How does a binder grip a helix whose exposed face mixes greasy side chains with charged ones? Burying the greasy ones rewards a close fit, while burying a charge is costly unless it finds a partner. The target posing this problem is a heavy metal-binding domain-containing protein from Cellvibrionales, and the binder is a nanobody. All structures and outcomes here are computed, and none has been tested experimentally.

Target sequence: MPFITDAQFADRTILRTIGVVQGSTVRSKSLPAELSSDHVTLPGAELVTFTADLSEARSQAVDRMKIQAFIQGANAVVSTHFNTSMIDLGATEILVYGTAVIVASPTI

Starting nanobody: QVQLQESGGGLVQAGGSLRLSCVASGRFSDDWSTVWFRQAPGKERKFVAAIRRKRTLYAESVKGRFTISRDNAKNTVHLQMNSLKPEDTAVYYCHSVPRNGLNQYWGKGTQVTVSS

Numbering runs sequentially along each chain, not by an antibody scheme. The target's I67, F70 and I71 form the hydrophobic patch, with R27, E56, D63 and K66 among the nearby charges. Each round mutates the nanobody's running best and is judged against it.

## Round 1: L57F/V97I

L57 in CDR2 lies against the target's M1, K66, I67 and F70, and V97 in CDR3 against its I71. Will L57F/V97I let the binder engage the target more strongly?

Prediction: No, less strongly. Both larger side chains keep the same partners, so the contacts do not explain the loss, and neither mutation can be blamed alone.

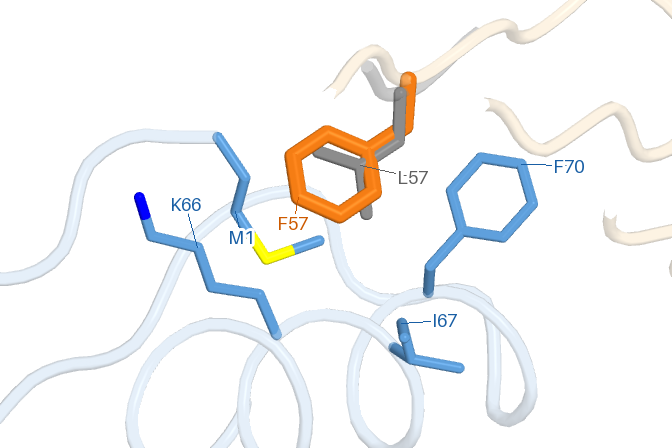
L57F beside the target's M1, K66, I67 and F70, with the old side chain gray, the new one orange and target residues blue. Throughout, dashed lines are the polar contacts of just the one model drawn; some don't hold up in repeat predictions, and the text doesn't count them.

## Round 2: R55V

R55 in CDR2 touches the target's F70 and hydrogen-bonds to its G73 backbone. Is binding lower or higher after R55V?

Prediction: Neither; essentially the same. Valine keeps the F70 contact without the hydrogen bond, suggesting that this bond adds little. R55 stays.

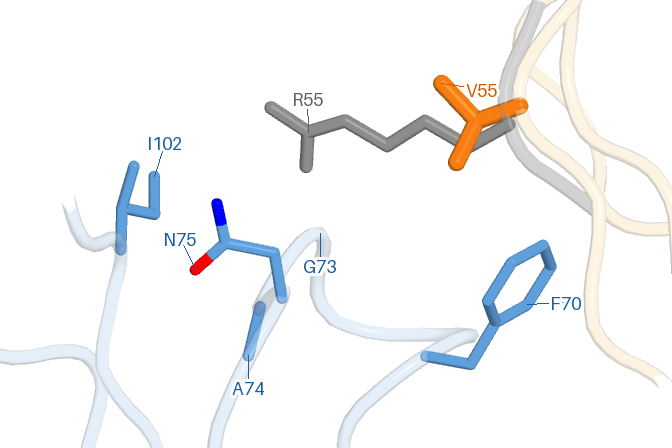
R55V near the target's F70, G73, A74 and N75.

## Round 3: L57Q

L57 meets the target's M1, K66, I67 and F70 with a purely hydrocarbon side chain. Is L57Q an upgrade?

Prediction: No, a large downgrade. The complex can no longer be modelled reliably. A polar amide probably gives up water here without gaining hydrogen bonds in return.

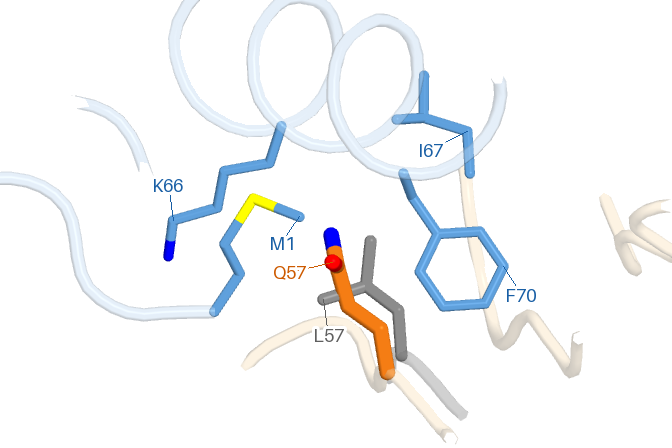
L57Q with the target's M1, K66, I67 and F70.

## Round 4: L57M

The branched L57 still rests among the target's M1, K66, I67 and F70. Which direction does affinity move with L57M?

Prediction: Upward. Methionine keeps those neighbors, and its flexible, unbranched, nonpolar chain may fit them more closely. M57 joins the running best.

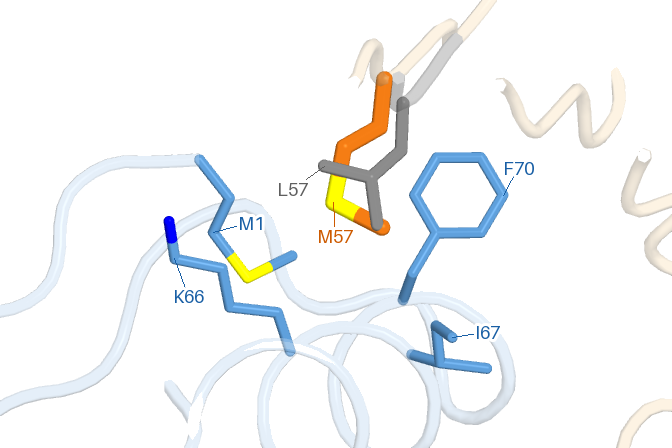
L57M amid the target's M1, K66, I67 and F70.

## Round 5: M57A

M57 now reaches the target's M1, K66, I67 and F70. Will M57A strengthen the binder's hold?

Prediction: No, it weakens it greatly. No trustworthy binding arrangement emerges. Alanine is nonpolar too, but probably too short to fill the space.

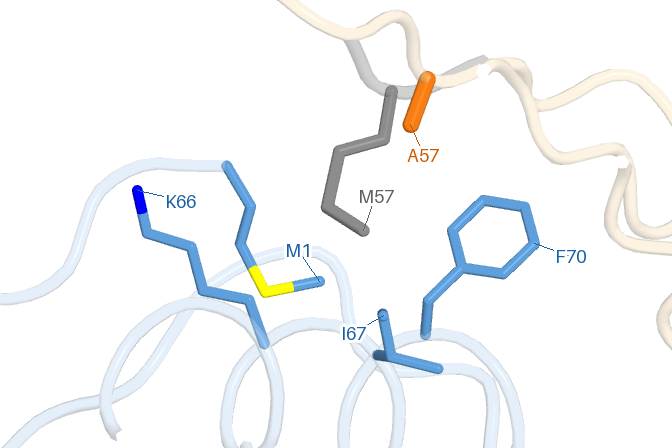
M57A and the target's M1, K66, I67 and F70.

## Round 6: A50L/R55G

A50 in CDR2 and R55 both touch the target's F70, and R55 also bonds to its G73 backbone. Is binding lower or higher after A50L/R55G?

Prediction: Much lower. The binder's placement becomes uncertain. Leucine may crowd F70, or glycine may loosen the loop; the pairing leaves this open.

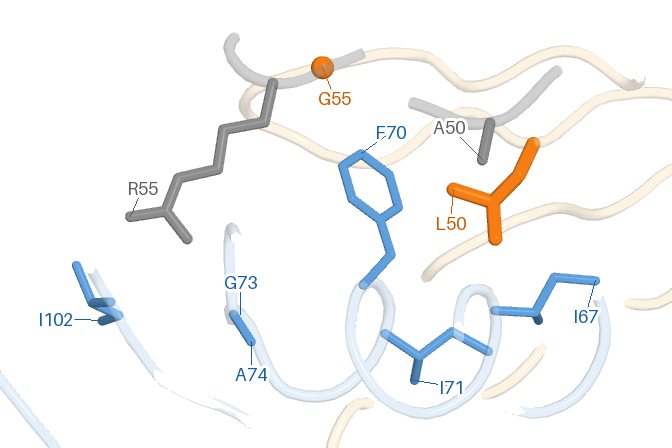
A50L/R55G near the target's I67, F70, I71 and G73.

## Round 7: I51R/T56G

I51 and T56 in CDR2 only graze the target's F70. Is I51R/T56G an upgrade?

Prediction: No, more of a sidegrade. Both replacements remain marginal to F70, which probably explains why such different chemistry is tolerated. Neither is kept.

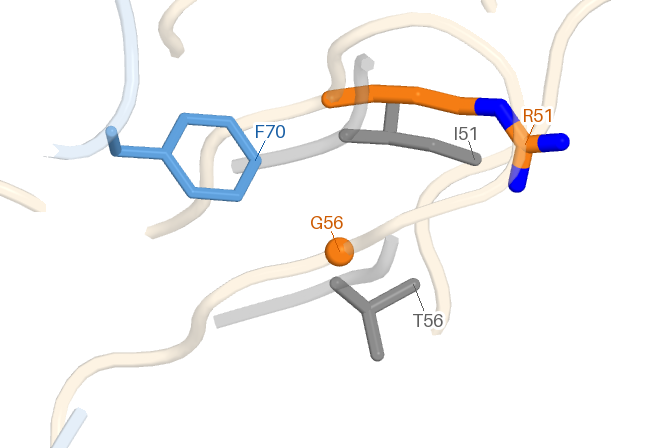
I51R/T56G beside the target's F70.

## Round 8: S33Y

The small S33 in CDR1 sits against the target's F70 and I71. Which direction does affinity move with S33Y?

Prediction: Downward. Tyrosine touches I71 but not F70, and the binder shifts, losing R55's hydrogen bond to the target's G73 and V97's contact with I71. The ring seems too bulky for this spot.

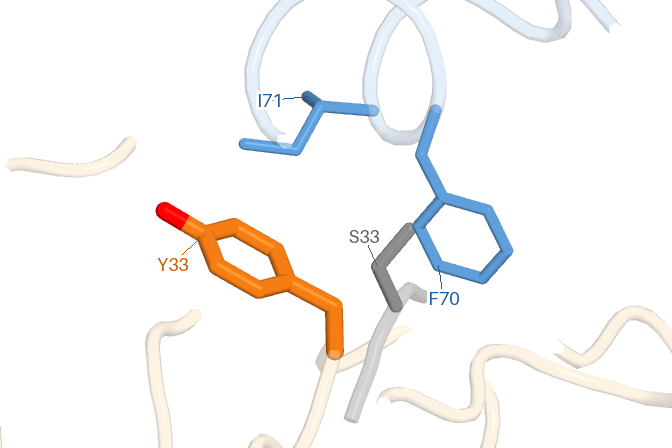
S33Y at the target's F70 and I71.

## Round 9: A50G/R52Q

A50 and R52 in CDR2 both lean on the target's F70. Will A50G/R52Q let the binder engage the target more strongly?

Prediction: No, about as strongly. Glycine hardly reaches F70, while glutamine retains it and hydrogen-bonds to the target's I71 backbone. R55 also gains contact with the target's G73. Gains and losses may cancel, and the running best stands.

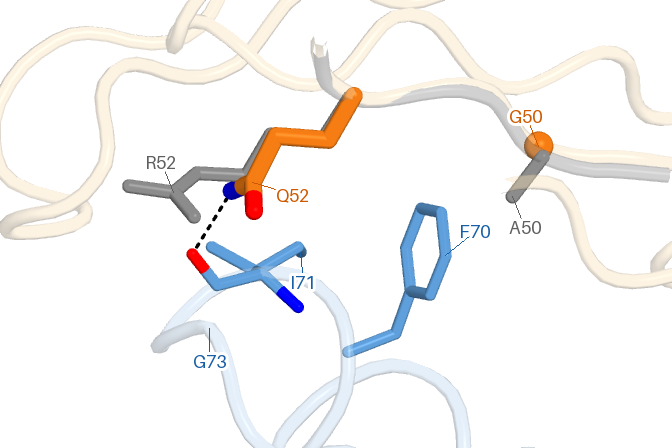
A50G/R52Q with the target's F70, I71 and G73.

## Round 10: S33L/T56R

S33 contacts the target's F70 and I71, while T56 merely brushes F70. Is binding lower or higher after S33L/T56R?

Prediction: Lower. Both positions keep their neighbors, but the binder moves: F37 leaves the target's I67, V97 leaves its I71, and R55 loses its bond to G73. The resemblance to round 8 suggests crowding at position 33, though T56R may contribute.

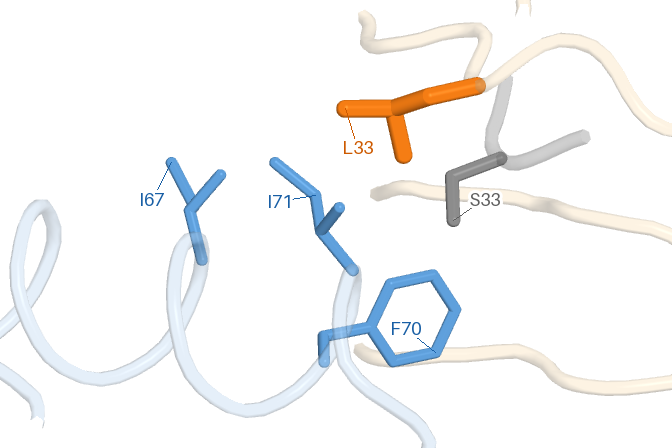
S33L near the target's I67, F70 and I71.

## Round 11: S33G/A50D

S33 and A50 both adjoin the target's F70, and S33 also meets its I71. Is S33G/A50D an upgrade?

Prediction: No, a severe downgrade. No dependable model of the complex results. Burying aspartate's charge against an aromatic ring is a plausible cause, but glycine's share is unknown.

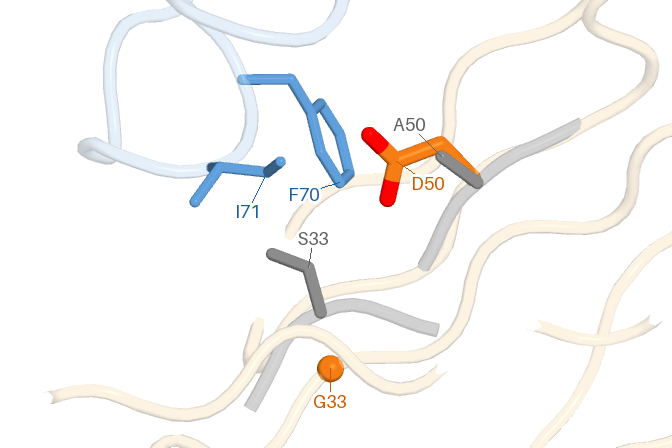
S33G/A50D laid onto the earlier design's pose, with the target's F70 and I71.

## Round 12: S29G/R99S

S29 in CDR1 has no lasting contact with the target, and R99 in CDR3 skims its I71. Which direction does affinity move with S29G/R99S?

Prediction: Upward. G29 remains out of contact, and S99 only brushes the target's I71 and Q72, so the contacts offer little explanation. Both mutations are carried forward.

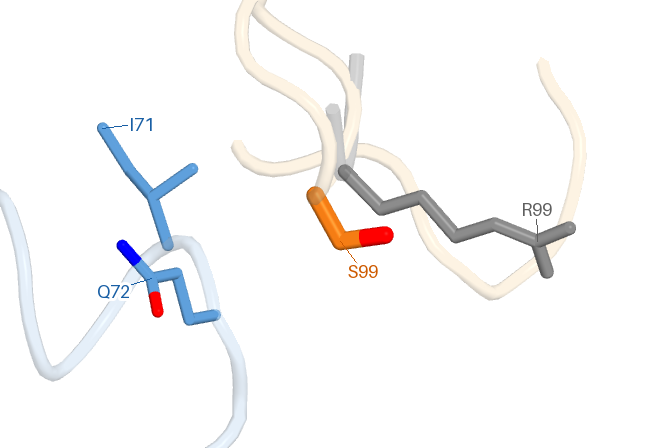
R99S beside the target's I71 and Q72.

## Round 13: A50V

A50 presents just a methyl group to the target's F70. Will A50V tighten the binder's grip?

Prediction: No, it loosens it. Valine still touches F70, and the binder's R45 gains a backbone hydrogen bond to the target's Q60, but R52 loses contact with its G73. Space here appears tight, consistent with the leucine and glycine variants.

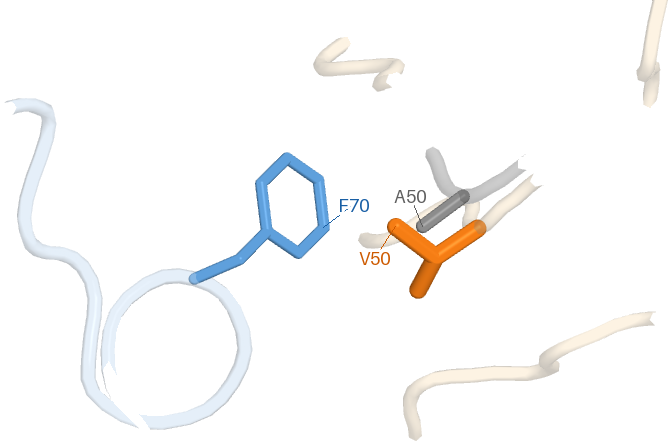
A50V against the target's F70.

## Round 14: W32Y/G101F

Neither W32 in CDR1 nor G101 in CDR3 touches the target consistently. Is binding lower or higher after W32Y/G101F?

Prediction: Higher. Y32 still makes no steady contact, while F101 settles against the target's Q68, I71 and Q72. Covering more of the helix is the likely benefit, although Y32 could help indirectly. Both enter the running best.

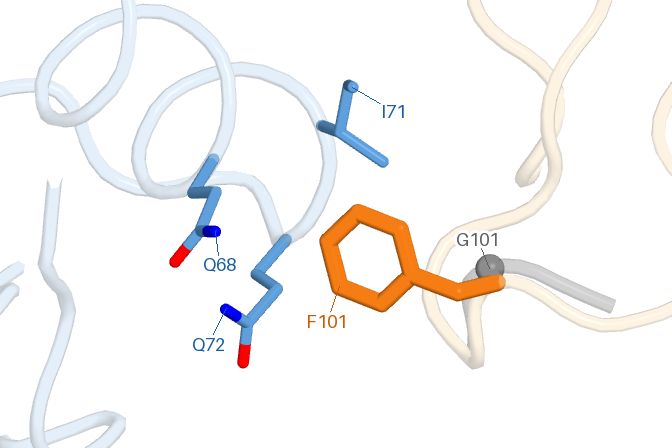
G101F with the target's Q68, I71 and Q72.

## Round 15: V97Y/P98I

V97 rests on the target's I71, which the neighboring P98 touches lightly. Is V97Y/P98I an upgrade?

Prediction: No, a downgrade. Y97 keeps I71, but I98 falls out of steady contact. R52 loses its hydrogen bond to the target's I71 backbone and its contact with G73, and R55 leaves the target's N75. Added bulk or the loss of proline's rigidity may disturb the fit.

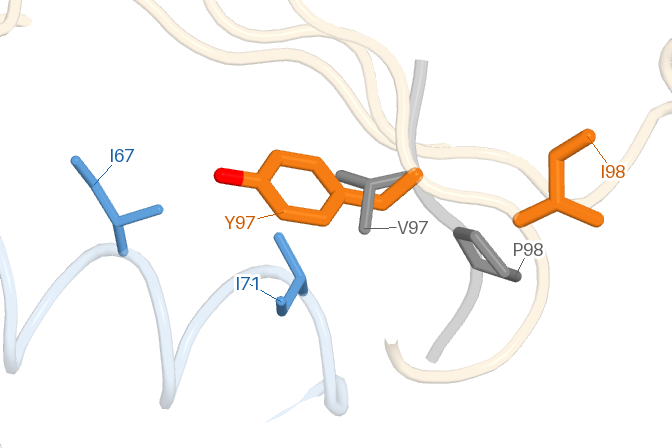
V97Y/P98I near the target's I67 and I71.

## Round 16: S33K/P98A

In the running best, S33 only grazes the target's F70 and I71, and P98 its I71. Which direction does affinity move with S33K/P98A?

Prediction: Sharply downward. K33 presses on I71 and A98 makes no steady contact. The binder's E44 loses its salt bridge to the target's R27, and F101 loses the target's Q68. A long, charged chain on a greasy patch may be responsible, as may a more flexible CDR3.

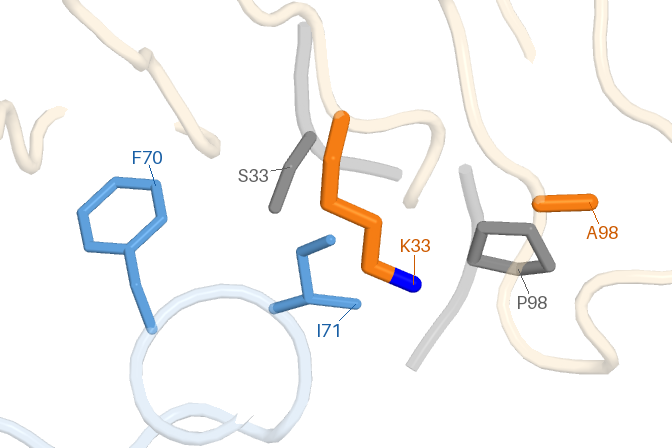
S33K/P98A beside the target's F70 and I71.

## What this target wants

The best design comes from round 14. It carries S29G/W32Y/L57M/R99S/G101F and is predicted to bind far better than the start, with a confidently modelled interface.

Final nanobody: QVQLQESGGGLVQAGGSLRLSCVASGRFGDDYSTVWFRQAPGKERKFVAAIRRKRTMYAESVKGRFTISRDNAKNTVHLQMNSLKPEDTAVYYCHSVPSNFLNQYWGKGTQVTVSS

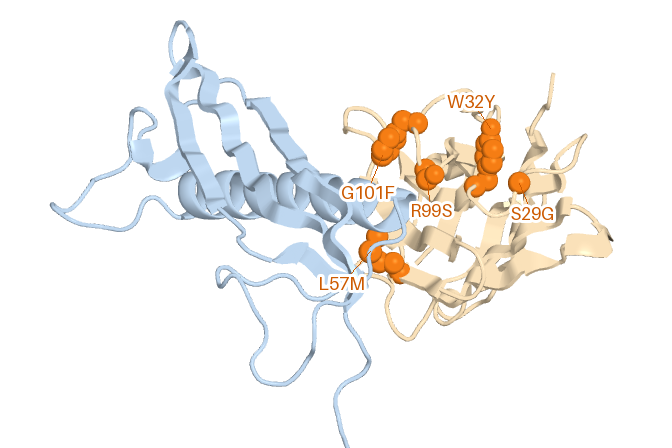
The final complex, with the target pale blue, the binder pale orange and side chains that differ from the start as orange spheres.

The predictions favor close, mostly nonpolar coverage of the target's I67, F70 and I71. The binder's F37 and F47 meet I67, its A50, R52 and R55 meet F70, and its V97 and F101 meet I71. Position 57 does best with flexible, hydrophobic methionine, and an aromatic ring at 101 appears to extend the interface usefully.

Polar contacts border this core. The binder's E44 pairs with the target's R27 and R64, and its K46 with E56, though neither position is varied here. R52 and R55 hydrogen-bond to the target's backbone, yet each can be replaced with little predicted change.

The predictions argue against a polar or tiny side chain at 57 and against bulk, and probably charge, at 33 and 50, where serine and alanine suit the space. More tentatively, since those mutations come in pairs, they favor leaving V97 and P98 unchanged.